# Editing a minibinder against a DUF4102 domain-containing protein

The target is a DUF4102 domain-containing protein from unclassified Stenotrophomonas.

Target sequence: MNTEQLDLFDALDERRWPADEDHQMPGRGYLRLARIELAEVPGTGWIFATSVNLSDQGYGYALMLKWKRTAADRNEALGKAKAEVIGTMDRYCAGHDDSHHAKAQARQVCKWAESLH

Starting binder: MDLSEIDEEEIREELLERLGDDDSDLKIKVRIRKDDDGRPYVEVEIYYDEDDSEDPDMYFRGFPNSVEELIEEIAAIFLD

Predicted structure:
């Protein structure tokens, strides 16, 4: 068995990568309202991960190749991450008529995401 | 969403099928929880390393109107 092949497979799809950039929007308590992580993966390009924690809905995922959130360079990765966050918040705001507090948070998350460069 | 309409195992089985793997290492946890106002909501956590991780590799929580809407919400974020 080739040790180099085993190391490569262990490193690929299900490895959590350390972030080179970690952009956090503060919330209340220990949860961040929003987070965008970016990392350069040698030989592949850049990857990103996003999370959002509104008062009544949230999602998130680890920075991993498995999620196929890839880009050729850092600026493209950030742009895709921002678009994912903003698109998700727009969908939330379109469908939750009685969730006024969470919708206000979602609009603030969009402004935060737009401010990242 | 009515609590009597939520079947955690049905959600788990649909997510396993939709996420595309027959891999036995994939673990999906589905919970019905209540918010501060007593409203039921769904929490989904996905793990690829069942031995060591205390944090999920992926999660979603919210108020879907049906199992199908829950699956489509998760797919919209993570699979496409």

All structures and outcomes here are computed predictions, with none measured by experiment.

## D55E

Q: What does lengthening the binder's acidic loop residue Asp55 to glutamate do?

A: The candidate is about as likely to bind, by the model. Both residues hydrogen-bond to target Arg16 through their backbone, which probably makes side-chain length unimportant. The starting design remains the baseline.

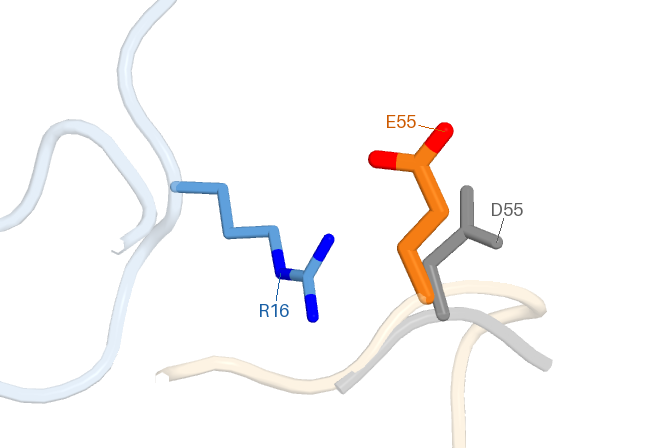
D55E beside target Arg16, with the old side chain gray, the new one orange and target residues blue. The close-ups each come from a single predicted structure, whose polar contacts are dashed; a bond that most other predictions lack is treated as absent in the text.

## D55P/P56M/F60Q

Q: How does the binder fare with these edits to a loop and strand 3?

A: Predicted binding becomes far less likely, and the edits are dropped. In the baseline, binder Asp55 and Pro56 make backbone hydrogen bonds to target Arg16, while binder Phe60 rests against target Gln57. Moving the proline may distort the loop, but the candidate has no reliable pose to check.

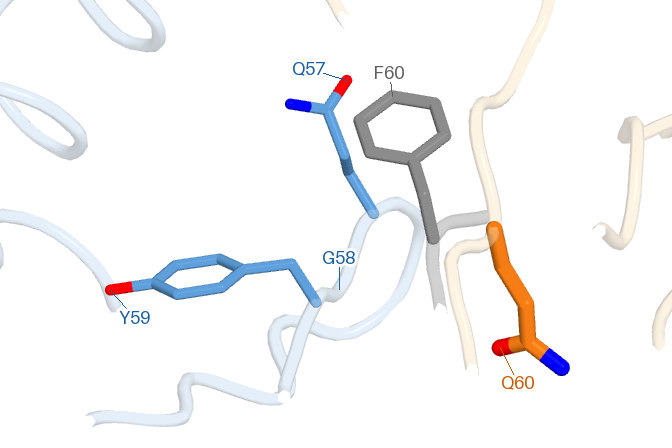
F60Q overlaid on the baseline's pose, near target Gln57, Gly58 and Tyr59.

## Y48R/M58Q/I77V

Q: What follows from two polar replacements and a shorter side chain in helix 2?

A: The model rates binding far less likely, so the baseline stays. Binder Tyr48 and Met58 normally flank target Trp67, and binder Ile77 lies against target Tyr59. The candidate cannot be placed with confidence. Lost hydrophobic packing is a plausible cause, though no edit is isolated.

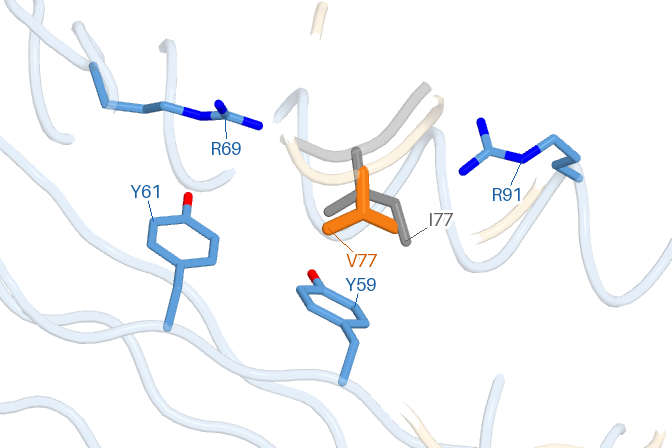
I77V with target Tyr59, Tyr61, Arg69 and Arg91.

## Y48A/F60T/F63L

Q: What happens when three of the binder's aromatic residues become smaller?

A: The modelled likelihood of binding hardly moves, and the baseline is kept. The rings had packed against target Glu14, Lys66, Trp67, Gln57 and Asp56, whereas their replacements only graze the target. Binder Asp57 may compensate: it gains a salt bridge to target Lys66 and packing on Trp67, although it also nears the like-charged Glu14.

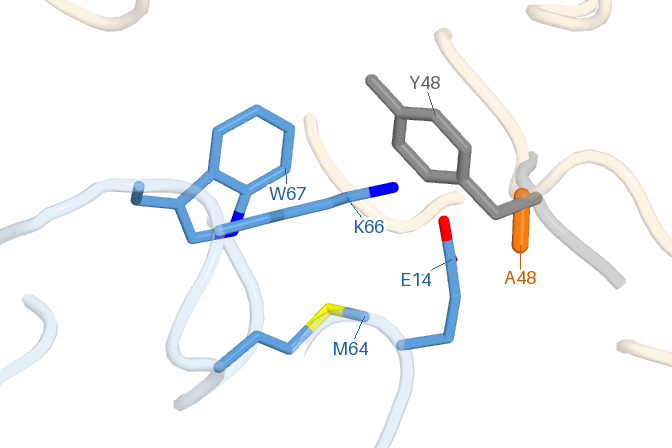
Y48A with target Glu14, Met64, Lys66 and Trp67.

## D55E/F60K/F78Y

Q: How does D55E do alongside a lysine in strand 3 and a tyrosine in helix 2?

A: Binding is predicted to be about as likely as before, so nothing is adopted. The pose shifts, with binder Glu55 reaching target Tyr30 and binder Lys60 hydrogen-bonding to target Tyr92. Binder residue 78 leaves target Tyr59, Gly60, Tyr61 and Arg69 for Lys66 and Trp67. Gains and losses appear to cancel.

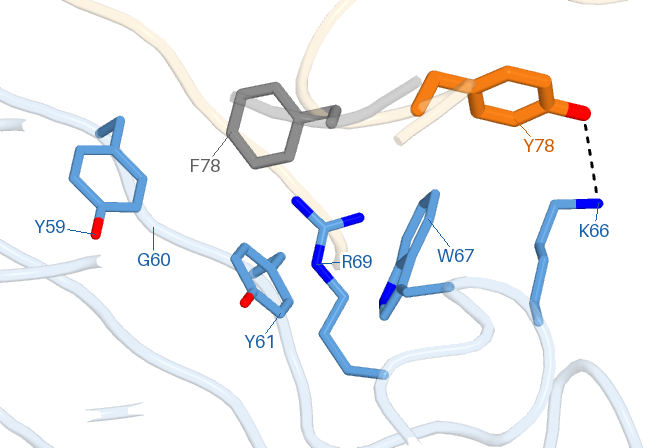
F78Y with target Tyr59, Tyr61, Lys66, Trp67 and Arg69.

## R61Y

Q: What is the effect of replacing Arg61, in the binder's strand 3, with tyrosine?

A: The candidate is more likely to bind, by the model, and becomes the baseline. Like the arginine, binder Tyr61 hydrogen-bonds to the backbone of target Leu54, pairs backbones with Gly58 and packs against Gln57 and Gly58. It adds packing on target Asp56. A flat, rigid ring probably fits this stretch better than a flexible charged chain.

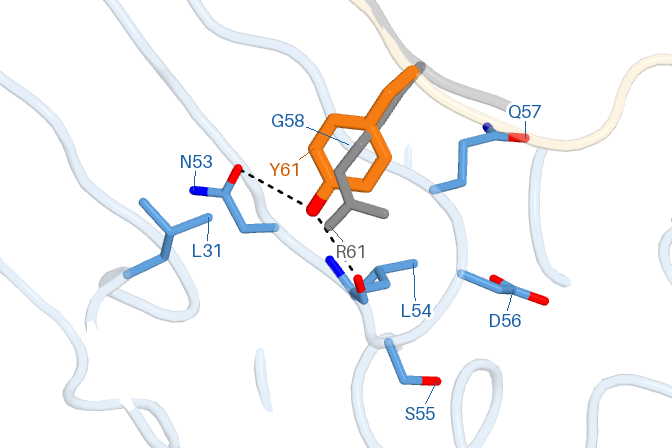
R61Y with target Leu54, Asp56, Gln57 and Gly58.

## D37K

Q: What does reversing the charge at binder loop position 37 do?

A: The model sees essentially no change in the chance of binding. Neither aspartate nor lysine makes lasting contact with the target, which likely explains the indifference. Asp37 stays.

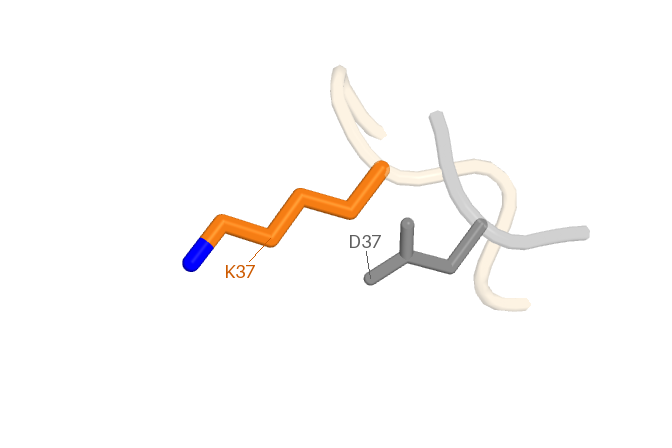
D37K, with no target residue close enough to be drawn.

## Y48F/F63V/F78Y

Q: What comes of exchanging tyrosine and phenylalanine at binder positions 48 and 78 while shrinking Phe63?

A: Binding becomes more likely in the model, and all three edits carry forward. Binder Phe48 keeps the packing on target Glu14, Lys66 and Trp67 and adds Met64, a good partner for a nonpolar ring. Binder Val63 largely lets go of target Asp56. Binder Tyr78 keeps target Trp67 and gains Lys66, giving up Tyr59, Gly60, Tyr61 and Arg69, while binder Ile77 picks up target Tyr61. The credit belongs to the set.

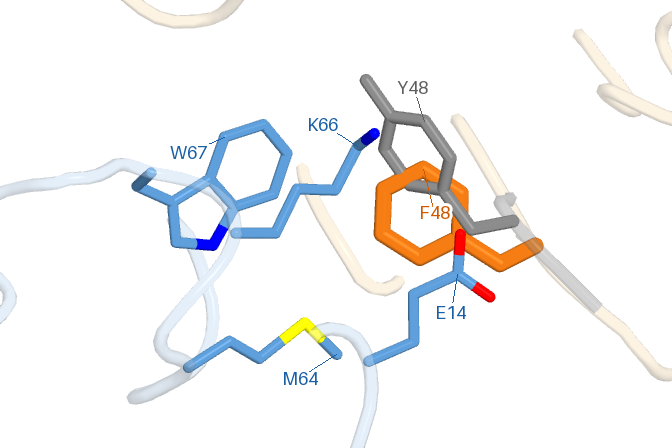
Y48F with target Glu14, Met64, Lys66 and Trp67.

## D49R/D55M/G62R

Q: How does the binder respond to losing two aspartates and gaining two arginines?

A: It is less likely to bind, the model suggests, and the edits are discarded. Binder Arg49 newly brushes target Glu14, and binder Met55 preserves the backbone bond to target Arg16. Binder Arg62 packs on target Gln57, which glycine only skimmed, while binder Phe60 moves from there to target Tyr59. These contacts do not clearly explain the decline.

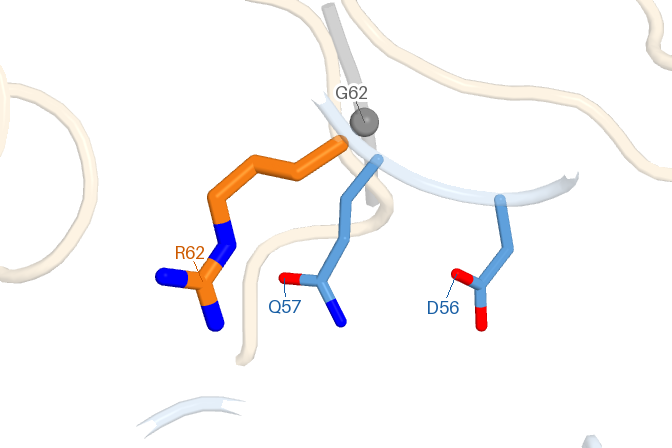
G62R with target Asp56 and Gln57.

## P56K/Y59Q/G62A

Q: What happens when the binder's loop proline changes along with two strand 3 residues?

A: The predicted chance of binding falls, leaving the baseline in place. The pose shifts, and binder residues 55 and 56 lose their backbone bonds to target Arg16, with Lys56 bonding to target Lys66 instead. Binder Gln59 retains only the backbone pairing with target Gly60, and binder Phe48 loses target Glu14 and Met64. New contacts, including binder Ala62 on target Gln57, apparently cannot compensate.

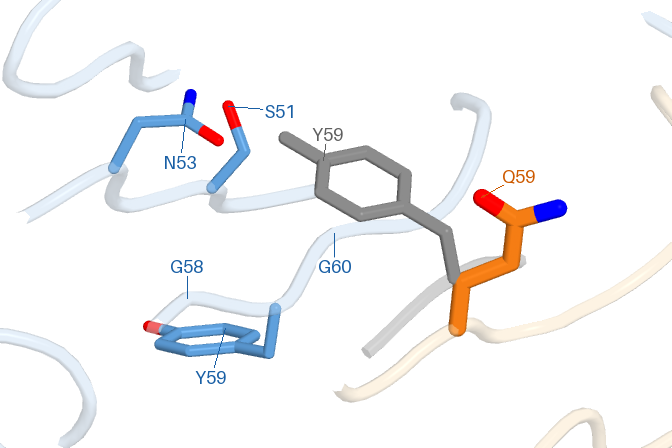
Y59Q with target Asn53, Tyr59 and Gly60.

## Y61F/I77V/Y78P

Q: What results from removing the hydroxyl of binder Tyr61 and editing helix 2?

A: By the model, this candidate is far less likely to bind and is set aside. No dependable pose emerges. Phenylalanine cannot make a side-chain hydrogen bond to the backbone of target Leu54, valine offers target Tyr59 and Tyr61 less surface, and proline removes a ring from target Trp67 and may disrupt the helix. Any of these could contribute.

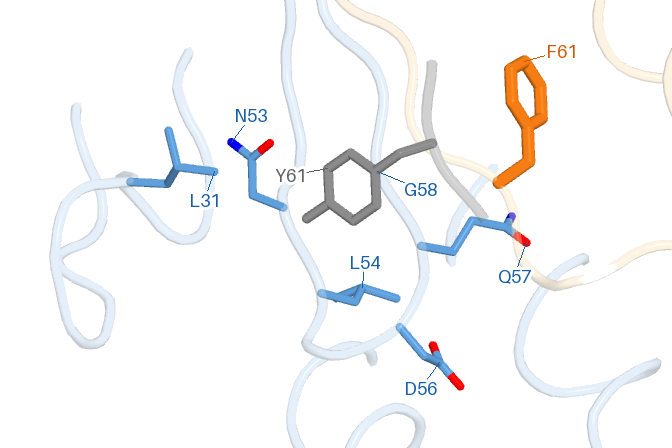
Y61F overlaid on the baseline's pose, near target Asn53, Leu54, Asp56 and Gln57.

## Y47W/M58F/D80G

Q: How do new aromatic residues in strands 2 and 3 fare with a glycine at the binder's C-terminus?

A: The model finds binding more likely, making this the new baseline. Binder Phe58 packs on target Tyr61 and Trp67 as methionine did, and a ring may suit those aromatic neighbours better. Binder position 47 stays clear of the target, position 80 still only skims target Arg69, and binder Tyr78 loses target Lys66. M58F is a plausible source of the gain but is not tested alone.

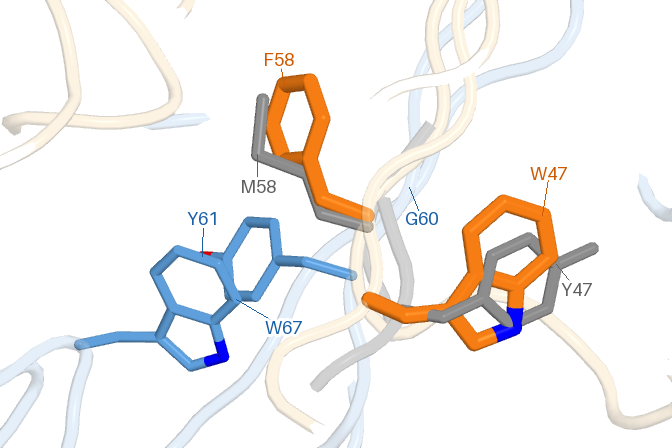
M58F and Y47W, with target Gly60, Tyr61 and Trp67.

## R18E/Y41F/Y59S

Q: What does serine at binder position 59 do, together with edits in helix 1 and strand 2?

A: The candidate is about equally likely to bind in the model and is not adopted. Binder positions 18 and 41 have no stable target contact before or after. Binder Ser59 gives up the tyrosine's hydrogen bonds to target Asn53 and Tyr59, and its packing, yet keeps the backbone pairing with target Gly60. The backbone may matter more than the ring here.

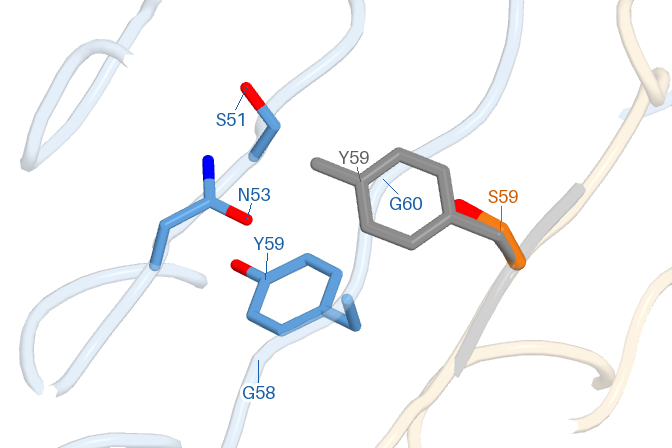
Y59S with target Asn53, Tyr59 and Gly60.

## N65D

Q: What does making binder loop residue Asn65 acidic do?

A: Modelled binding is about as likely either way, so Asn65 remains. The asparagine only brushes target Gly95 and the aspartate makes no lasting contact, suggesting little is at stake.

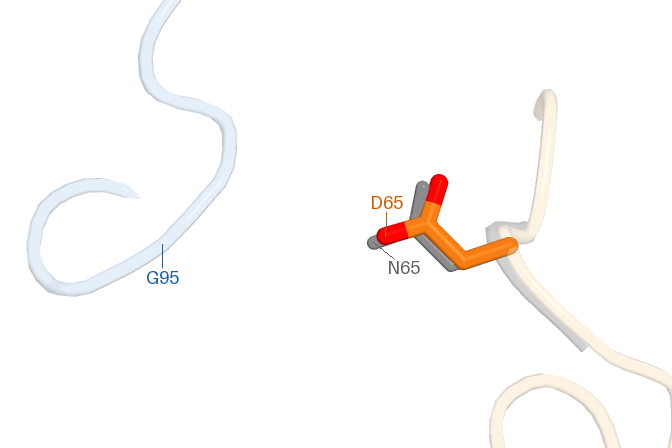
N65D near target Gly95.

## F48K/D55A/F58Y

Q: How does the binder fare with two loop edits and a hydroxyl added to Phe58?

A: It becomes less likely to bind, by the model, and the baseline holds. Binder Lys48 keeps target Glu14 but loses Met64, Lys66 and Trp67, and binder Tyr58 also loses Trp67. Binder Ala55 still bonds to target Arg16, though binder Pro56 no longer does. Reduced packing around Trp67 may outweigh a new salt bridge from binder Asp57 to target Lys66.

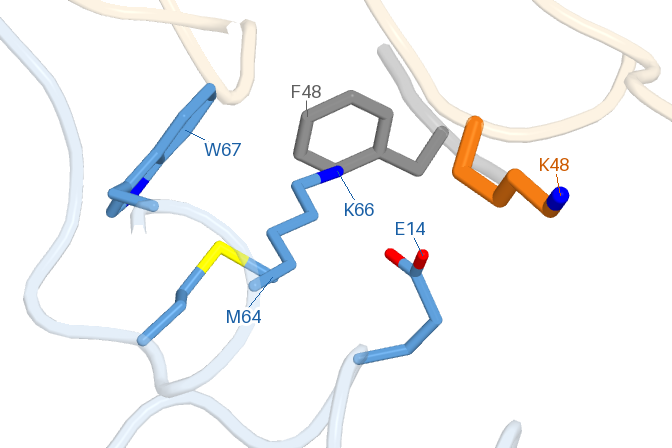
F48K with target Glu14, Met64, Lys66 and Trp67.

## F58V/Y59M/F60T

Q: What happens when three consecutive rings in the binder's strand 3 are replaced?

A: The computed chance of binding drops sharply, and the edits are rejected. The rings had covered target Tyr61, Trp67, Tyr59, Gly60 and Gln57, and the candidate has no trustworthy pose. Since earlier candidates tolerate Ser59 or Thr60, the cause may be Val58 or the combined loss.

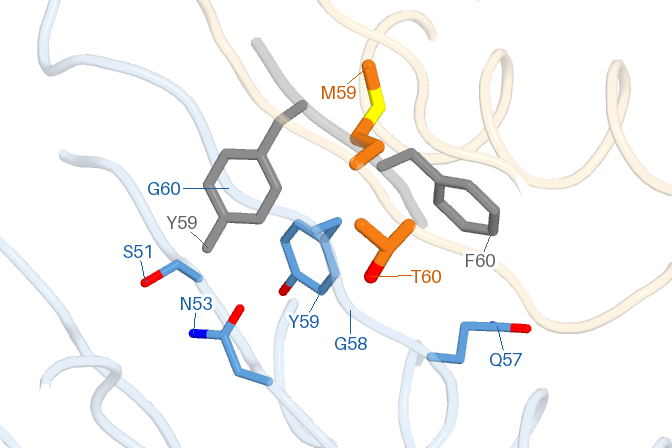
Y59M and F60T overlaid on the baseline's pose, near target Asn53, Gln57, Tyr59 and Gly60.

## F58Y/F60L/Y61R

Q: What follows from restoring binder Arg61 alongside two other strand 3 edits?

A: Binding is far less likely according to the model, so the baseline stands. Binder Tyr58 retains target Tyr61 and Trp67, while binder residue 60 trades target Gln57 for Tyr59. Binder Arg61 hydrogen-bonds to target Asn53, Leu54 and Gly58 but lacks the tyrosine's packing, and new contacts form with target Tyr30. The direction agrees with R61Y, though the other edits may add to the loss.

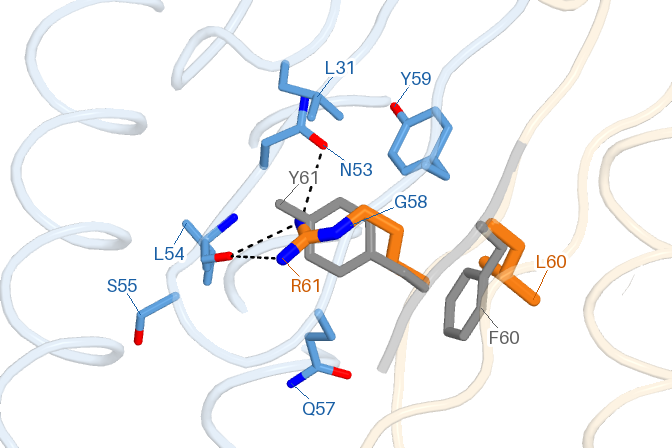
Y61R and F60L with target Asn53, Leu54, Gln57, Gly58 and Tyr59.

## The resulting design

The best design carries Y47W/Y48F/M58F/R61Y/F63V/F78Y/D80G. By the model, it is far more likely to bind than the starting design, and its interface is predicted with confidence.

Final binder: MDLSEIDEEEIREELLERLGDDDSDLKIKVRIRKDDDGRPYVEVEIWFDEDDSEDPDFYFYGVPNSVEELIEEIAAIYLG

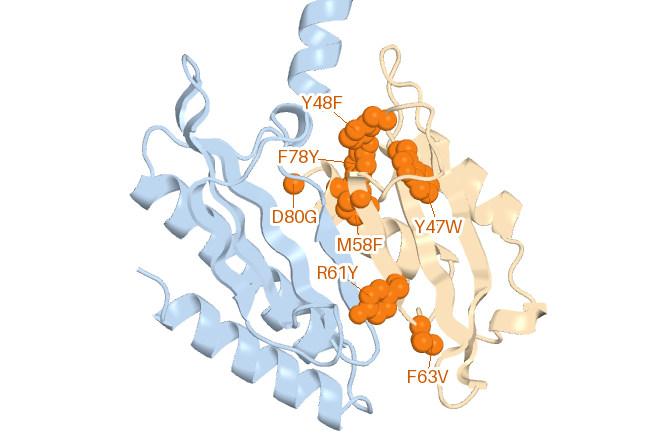
The whole final complex, with the target pale blue, the binder pale orange and side chains that differ from the start as orange spheres.

## What this target wants

The predictions favor a binder strand that pairs with the target's, joining the backbones of binder residues 57, 59 and 61 to target Ala62, Gly60 and Gly58. Tyrosine at binder position 61 has the clearest support, combining packing along target Asp56 to Gly58 with a hydrogen bond to Leu54.

They also favor aromatic cover for target Trp67, supplied by binder Phe48, Phe58 and Tyr78, with binder Ile77 against target Tyr59 and Tyr61. These preferences rest on grouped edits. Target Arg16 takes a salt bridge from binder Asp57 and backbone bonds from binder residues 55 and 56. Binder positions 37, 55 and 65 tolerate the single edits tried, and 59 and 60 can each accept a smaller side chain.

The predictions argue against stripping several rings from strand 3 at once or returning to Arg61. Other binder changes to treat warily are a positive charge at 48, a polar or small residue at 58, valine at 77, proline at 78 and replacement of Pro56. Each appears only in candidates predicted to be less likely to bind, though always alongside other edits.